# Substitutions in a minibinder against a nucleotidyltransferase family protein

The target is a nucleotidyltransferase family protein, or possibly one domain of it.

Target sequence: MDTEKKLAALVKIAEILNQNGITWAVGASSLLYIKGITHDFHDIDIMISENDVEKVKALLSDYETLQQRIPNAQYKSKAFLEYMIEGIEFDIIAGFTIVAEDVEHYFPLKKENIKEITFIDNMPIPLQSVEEWKTYYSLMGKIEKAQMIELHLKD

Starting minibinder, 68 residues: RPFADKEIALFMQYLRNLYGDYKGVSLLGYDMEVSPDGKIIVLMLDVYLMDKDGKESVLELKLDAREN

Co-folded model of the target and the binder:
């Protein structure tokens, strides 16, 4: 029930992003749920191209935001935008960067990197790969998440 | 066949918007894979691209069409 509401919010945002030619993809916990690796998720995590950051801000300007709390997080991404949409928290990230062992690992989203699209309620939803998220979770020190992905890939 | 027509149309609209600054975006073809239980249908698509400089390429994409 809550999941159905979260997916409906994703579809609503996907329509806006798709209609405006935004380079975006679903990642992290909502990706793992969509791929059947996990059975629940809380926040919706979306990667966007760095070139689209200002356009996305304009497109979503009417939604509640946590702009004064955009941190220079441990991940040092070039943009980290947080919105509340239909009661669901959306994390929108550009220039995804993970700091591990004092090394910055930079993973920009480019449109040519989007290799998989699914449909939710007839809306195309571009997806990041579970393979790249295994790498990201490993770099983040989230070993249990990385192991869940590894087990799924063996199946 | 009826399943694929709608999804392909929606997908190609998505791609034309995503690659809106390209001179050419067109579907070359696809292969369909169906899960053993018949509930998950995957299309493996080849999409022709011509960028703004006239450079041509083929993008291979997976379209995961969930159970009908």
């Amino acid at each position: 029930m809550d999941t159905e509401k979260k997916l409906a919010a994703l579809v609503k945002i996907a329509e806006i992003l798709n209609q405006n030619g935004i380079t975006w993809a679903v990642g992290a916990s909502s990706l793992l749920y969509i791929k059947g690796i996990t059975h629940d998720f809380h926040d919706i995590d979306i990667m966007i191209s760095e070139n689209d950051v200002e356009k996305v801000k304009a497109l979503l300007s009417d939604y509640e935001t946590l702009q004064q709390r955009i941190p220079n997080a441990q991940y040092k991404s070039k943009a980290f935008l947080e919105y509340m949409i239909e009661g669901i928290e959306f994390d929108i990230i550009a220039g995804f960067t993970i700091v591990a062992e004092d090394v910055e690992h930079y993973f920009p989203l480019k449109k040519e990197n989007i290799k998989e699209i699914t449909f939710i309620d007839n809306m195309p939803i571009p997806l990041q790969s579970v393979e790249e998220w295994k790498t990201y979770y490993s770099l983040m020190g989230k070993i249990e998440k990385a192991q869940m992905i590894e087990l799924h890939l063996k199946d | 066949r009826p399943f694929a027509d709608k999804e392909i149309a929606l997908f190609m609209q998505y791609l034309r918007n995503l690659y809106g600054d390209y001179k050419g975006v067109s579907l070359l073809g696809y292969d369909m894979e169906v899960s053993p239980d018949g509930k998950i249908i995957v299309l493996m698509l080849d999409v022709y691209l011509m960028d703004k400089d006239g450079k041509e390429s083929v993008l291979e994409l997976k379209l995961d069409a969930r159970e009908n």

The site centres on target residues K115 to F119, which offer backbone for strand pairing. Target I117, F119, P124 and P126 form a hydrophobic patch, with charged K35, K111, E112 and E116 nearby. The binder pairs its third strand with the target through K62 and D64, lays its first helix over the patch, and reaches target K111 and E112 with the following loop.

None of these binders has been made or assayed; structures and outcomes alike are computed.

## 1. Y19D

Y19D is predicted to leave the binder about as potent as the starting design, our first incumbent. The tyrosine, in the loop after the helix, rests against target K111, whereas aspartate finds no steady partner. The binder also docks differently, so this says little about what the original pose needs. The incumbent stays.

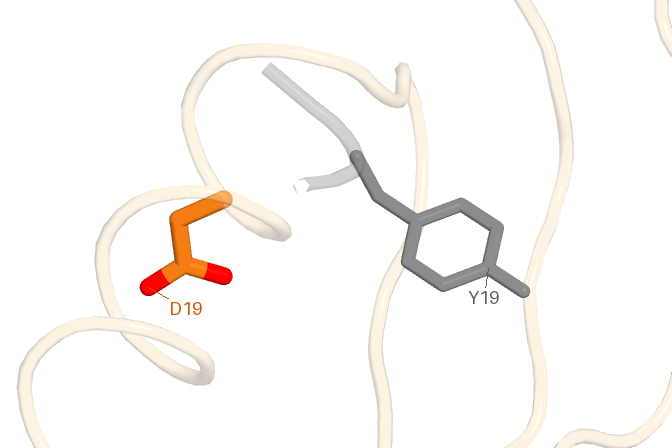
Y19D with the old binder laid onto the new pose, old side chain gray and new orange; target residues, blue in other close-ups, are too distant to draw. Throughout, dashed lines are the polar contacts of just the one model drawn; only those that persist from model to model count as bonds in the text.

## 2. L61E and L63T

Together, L61E and L63T seem strongly unfavorable to predicted binding. In the incumbent's pairing strand, L61 leans on target K115, and L63 covers target I117 and F119. The mutant cannot be placed reliably. Losing hydrophobic cover beside the paired backbones is a plausible cause, though either substitution could be responsible.

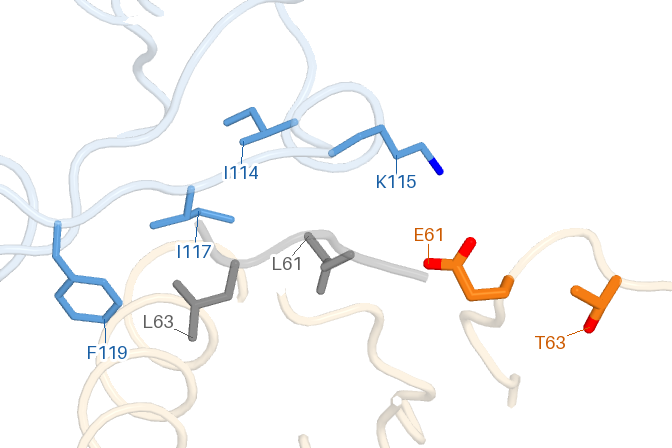
L61E and L63T laid onto the earlier design's pose, with target I114, K115, I117 and F119.

## 3. L63F

L63F makes for a worse predicted binder. Like leucine, phenylalanine touches target I117 and F119, so the contacts alone do not explain the loss. Perhaps the larger, rigid ring fits poorly so close to the paired strands. Leucine stays.

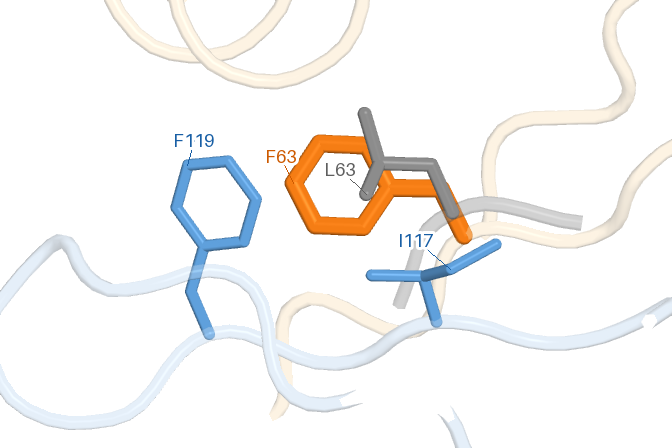
L63F with target I117 and F119.

## 4. D64T

D64T raises predicted affinity greatly, and this mutant becomes the incumbent. The strand's aspartate puts a negative charge near target E116. Threonine keeps the backbone hydrogen bonds to target I117, T118 and F119 while adding side-chain bonds to target E116 and T118. Exchanging repulsion for hydrogen bonding probably explains the gain.

The helix contacts shift too: binder F3 meets target F119, and binder K6 and E7 meet target N122, while binder L10 leaves target F119 and binder F11 leaves target I117.

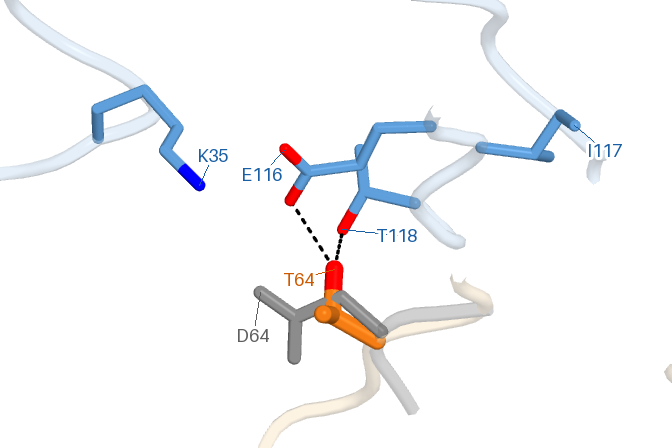
D64T with target K35, E116, I117 and T118.

## 5. L18S and Y19L

L18S with Y19L is expected to render the binder far less potent. At the helix end, L18 nestles against target T23 and K111, and binder Y19 both touches that lysine and hydrogen-bonds to its backbone. The mutant has no dependable pose. Serine gives up hydrophobic bulk and leucine lacks tyrosine's hydroxyl, but their effects cannot be separated here.

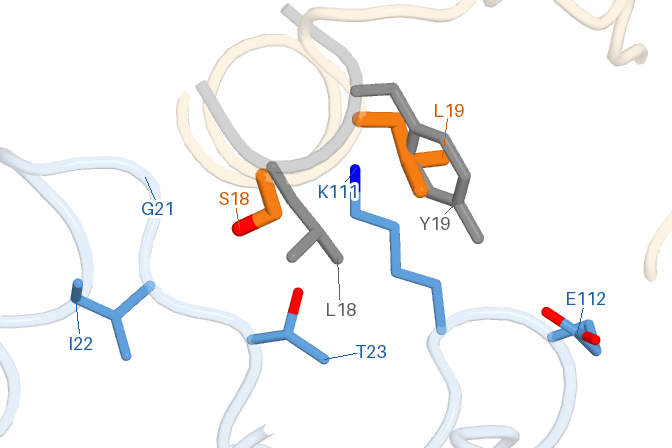
L18S and Y19L with target G21, I22, T23, K111 and E112.

## 6. L63V

Placed in the incumbent, L63V seems inconsequential for predicted binding and is not kept. The shorter valine holds target F119 but lets go of target I117. Binder F11 picks up I117 and binder A65 reaches F119, while binder T64 loses its hydrogen bond to target E116. These changes may cancel.

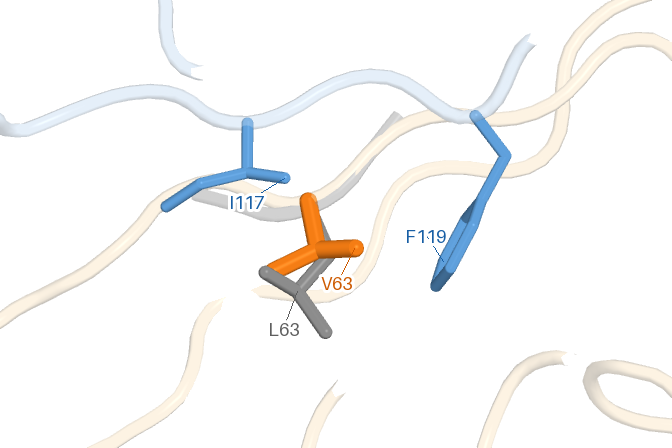
L63V with target I117 and F119.

## 7. E60Q

E60Q makes for an essentially unchanged binder in the prediction. This strand position only grazes target K115, as either glutamate or glutamine, so its charge probably counts for little. The incumbent stands.

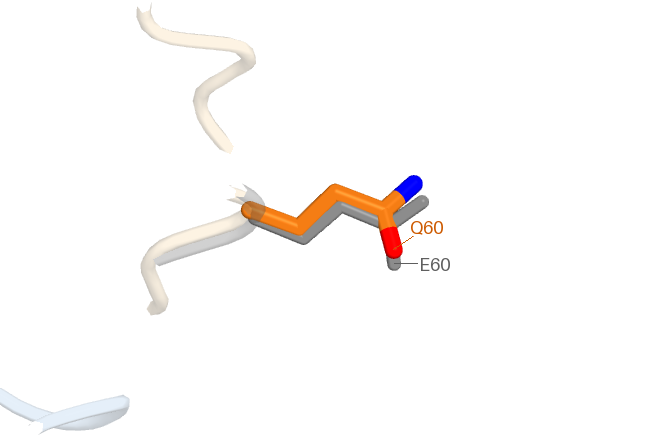
E60Q, with no target residue close enough to draw.

## 8. E7I and K62Y

E7I with K62Y raises predicted affinity, and both enter the incumbent. In the helix, isoleucine keeps glutamate's contact with target F119, drops target N122, and offers the ring a nonpolar partner. In the strand, tyrosine preserves pairing with target K115 and I117 and removes a positive charge near target K35, but gives up packing against target E116.

Binder L10 and A65 now reach target F119, and binder F11 regains target I117. Binder F3, K6 and L10 lose target F119, N122 and P124, respectively. This mutant alone cannot apportion the credit.

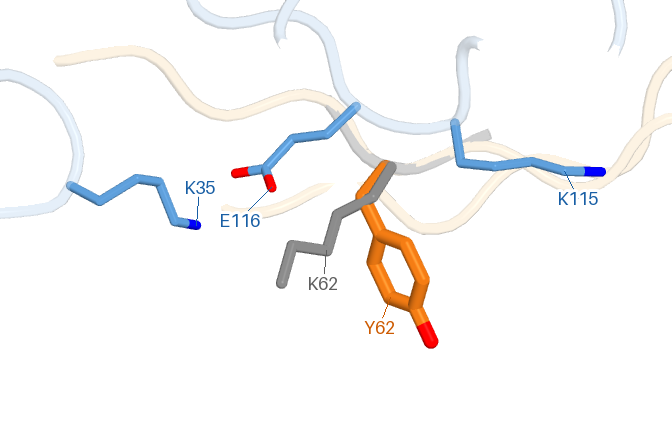
K62Y with target K35, K115 and E116.

## 9. F11Y

F11Y is predicted to render the binder far less potent. The helix's phenylalanine lies against target I117 and F119, whereas tyrosine keeps only I117. The added hydroxyl is probably costly to accommodate in this hydrophobic patch, and a new hydrogen bond from binder K6 to target N122 does not make up for the loss.

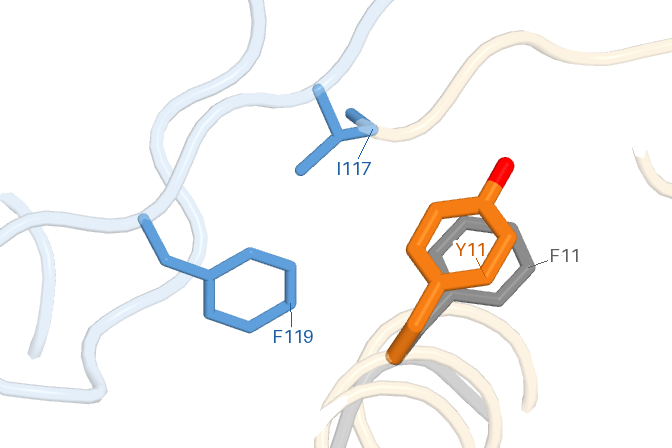
F11Y with target I117 and F119.

## 10. Y62K and L63V

Y62K with L63V seems favorable to predicted binding, and both are carried forward. The restored lysine again lies along target E116, despite nearby target K35, while valine keeps target F119 and releases target I117. Binder Y19 gains a hydrogen bond to the backbone of target K111, and binder L61 meets target K115. Since L63V was neutral earlier, the lysine may be what helps, although the background now differs.

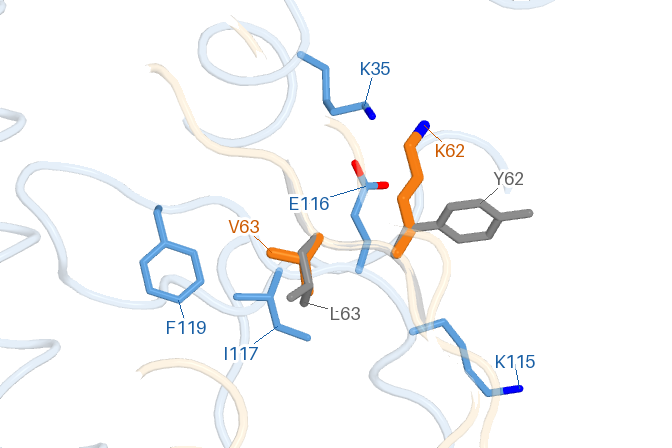
Y62K and L63V with target K35, K115, E116, I117 and F119.

## 11. L10I and E60P

L10I with E60P makes for about the same predicted binder, so neither is kept. Helix position 10 stays on target F119 and trades target N122 for P124. Proline, like glutamate, merely brushes target K115. Proline often disrupts strands, but position 60 lies outside the stretch paired with the target, which may explain the tolerance.

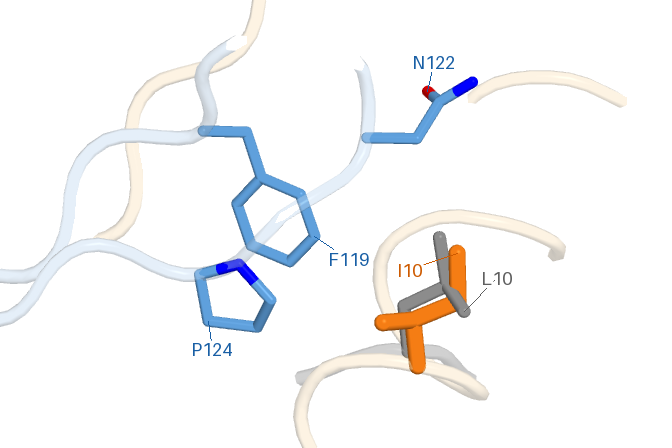
L10I with target F119, N122 and P124.

## 12. I7F and K62N

I7F with K62N lowers predicted affinity sharply. Phenylalanine still touches target F119. Asparagine keeps the backbone pairing and removes the charge near target K35, but loses packing against target E116. Binder K6 gains a hydrogen bond to target N122, and binder T64 settles against target T118. These contacts hardly explain so large a drop; crowding at position 7 or asparagine's weak preference for strands could contribute.

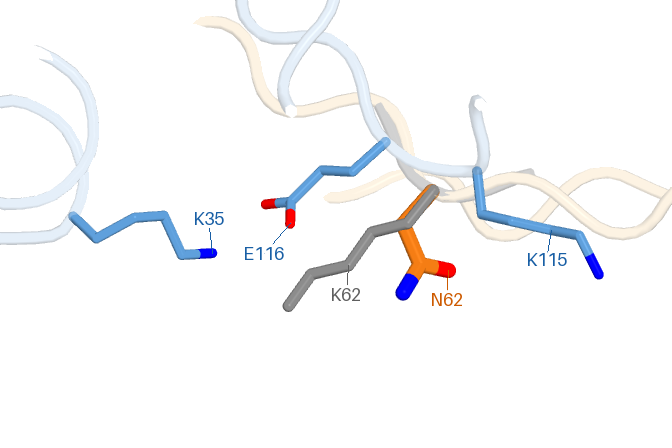
K62N with target K35, K115 and E116.

## 13. R1N

R1N is expected to leave the binder about equally potent. Neither residue makes a lasting target contact from the binder's N terminus, so there is apparently little to gain or lose. Arginine stays.

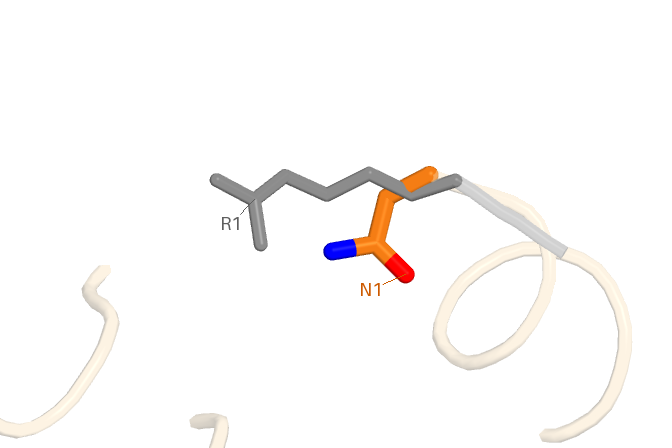
R1N, with no target residue close enough to draw.

## 14. L10Y and Y14F

L10Y with Y14F seems inconsequential for predicted binding, and the incumbent holds. Both helix positions keep their partners: target F119 and N122 for position 10, and target N18, I117, P124 and P126 for position 14. Unless opposing effects cancel, position 10 has room for a ring and position 14 can spare its hydroxyl.

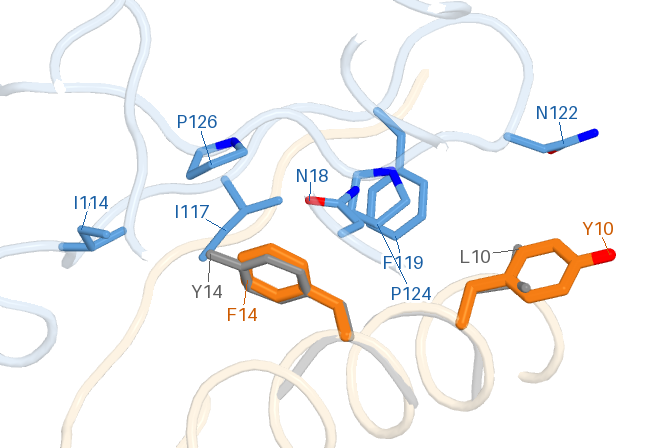
Y14F and L10Y with target N18, I114, I117, F119, N122, P124 and P126.

## 15. Y14M and Y19W

Y14M with Y19W makes for a far worse predicted binder, with no trustworthy pose. In the incumbent, Y14 spans target N18, I117, P124 and P126, and Y19 hydrogen-bonds to the backbone of target K111. Methionine lacks the flat face that suits prolines, while tryptophan is bulkier and has no hydroxyl. Either could unsettle the interface.

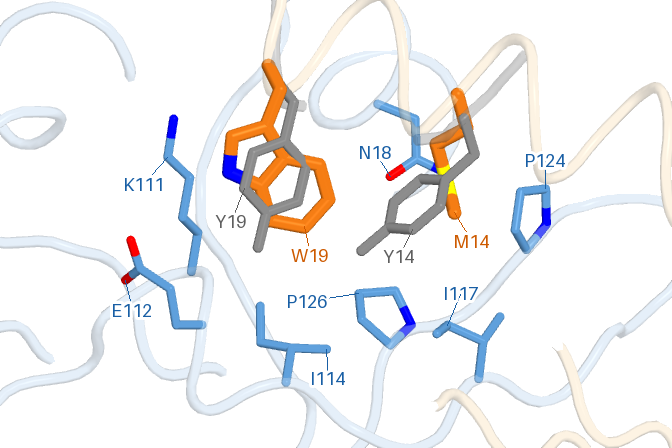
Y14M and Y19W laid onto the earlier design's pose, with target N18, K111, E112, I114, I117, P124 and P126.

## 16. N17I

N17I keeps predicted affinity about unchanged and is not adopted. Both side chains only skim target N18, Q19 and G21 from the helix, so isoleucine probably finds little surface to bury.

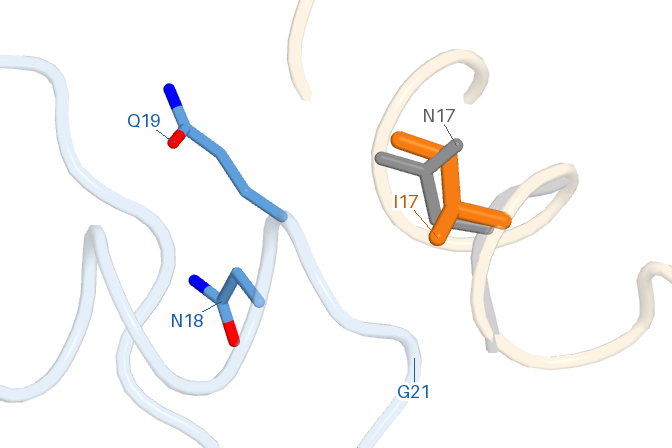
N17I with target N18, Q19 and G21.

## The final design and what the target wants

The best design is mutant 10, which carries E7I, L63V and D64T and is predicted to bind far better than the start.

Final sequence: RPFADKIIALFMQYLRNLYGDYKGVSLLGYDMEVSPDGKIIVLMLDVYLMDKDGKESVLELKVTAREN

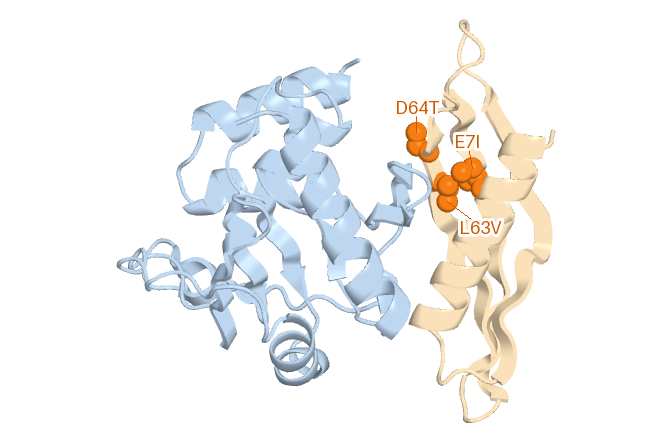
The final complex, target pale blue and binder pale orange, with side chains that differ from the start as orange spheres.

The predictions favor a binder strand that pairs with target K115, I117 and F119 through positions 62 and 64. Threonine in place of aspartate at 64, beside acidic target E116, is the clearest single gain. Position 63 suits leucine or valine better than phenylalanine. Lysine serves well at 62 despite target K35, and leucines at 59 and 61 rest against target K115.

On the binder helix, they favor nonpolar cover for the hydrophobic patch: isoleucine at 7, phenylalanine at 11 and probably an aromatic ring at 14, with more latitude at 10. Support for isoleucine is indirect: it alone separates the final design from mutant 6, which only matched an earlier incumbent. Binder L18 and Y19 gather around target K111, and binder D21 forms a salt bridge to it. Binder positions 1, 17 and 60 tolerate the substitutions tried.

The predictions argue against aspartate at 64, phenylalanine at 63 and tyrosine at 11. They also disfavor, though only as pairs, polar residues at 61 and 63, L18S with Y19L, I7F with K62N, and Y14M with Y19W.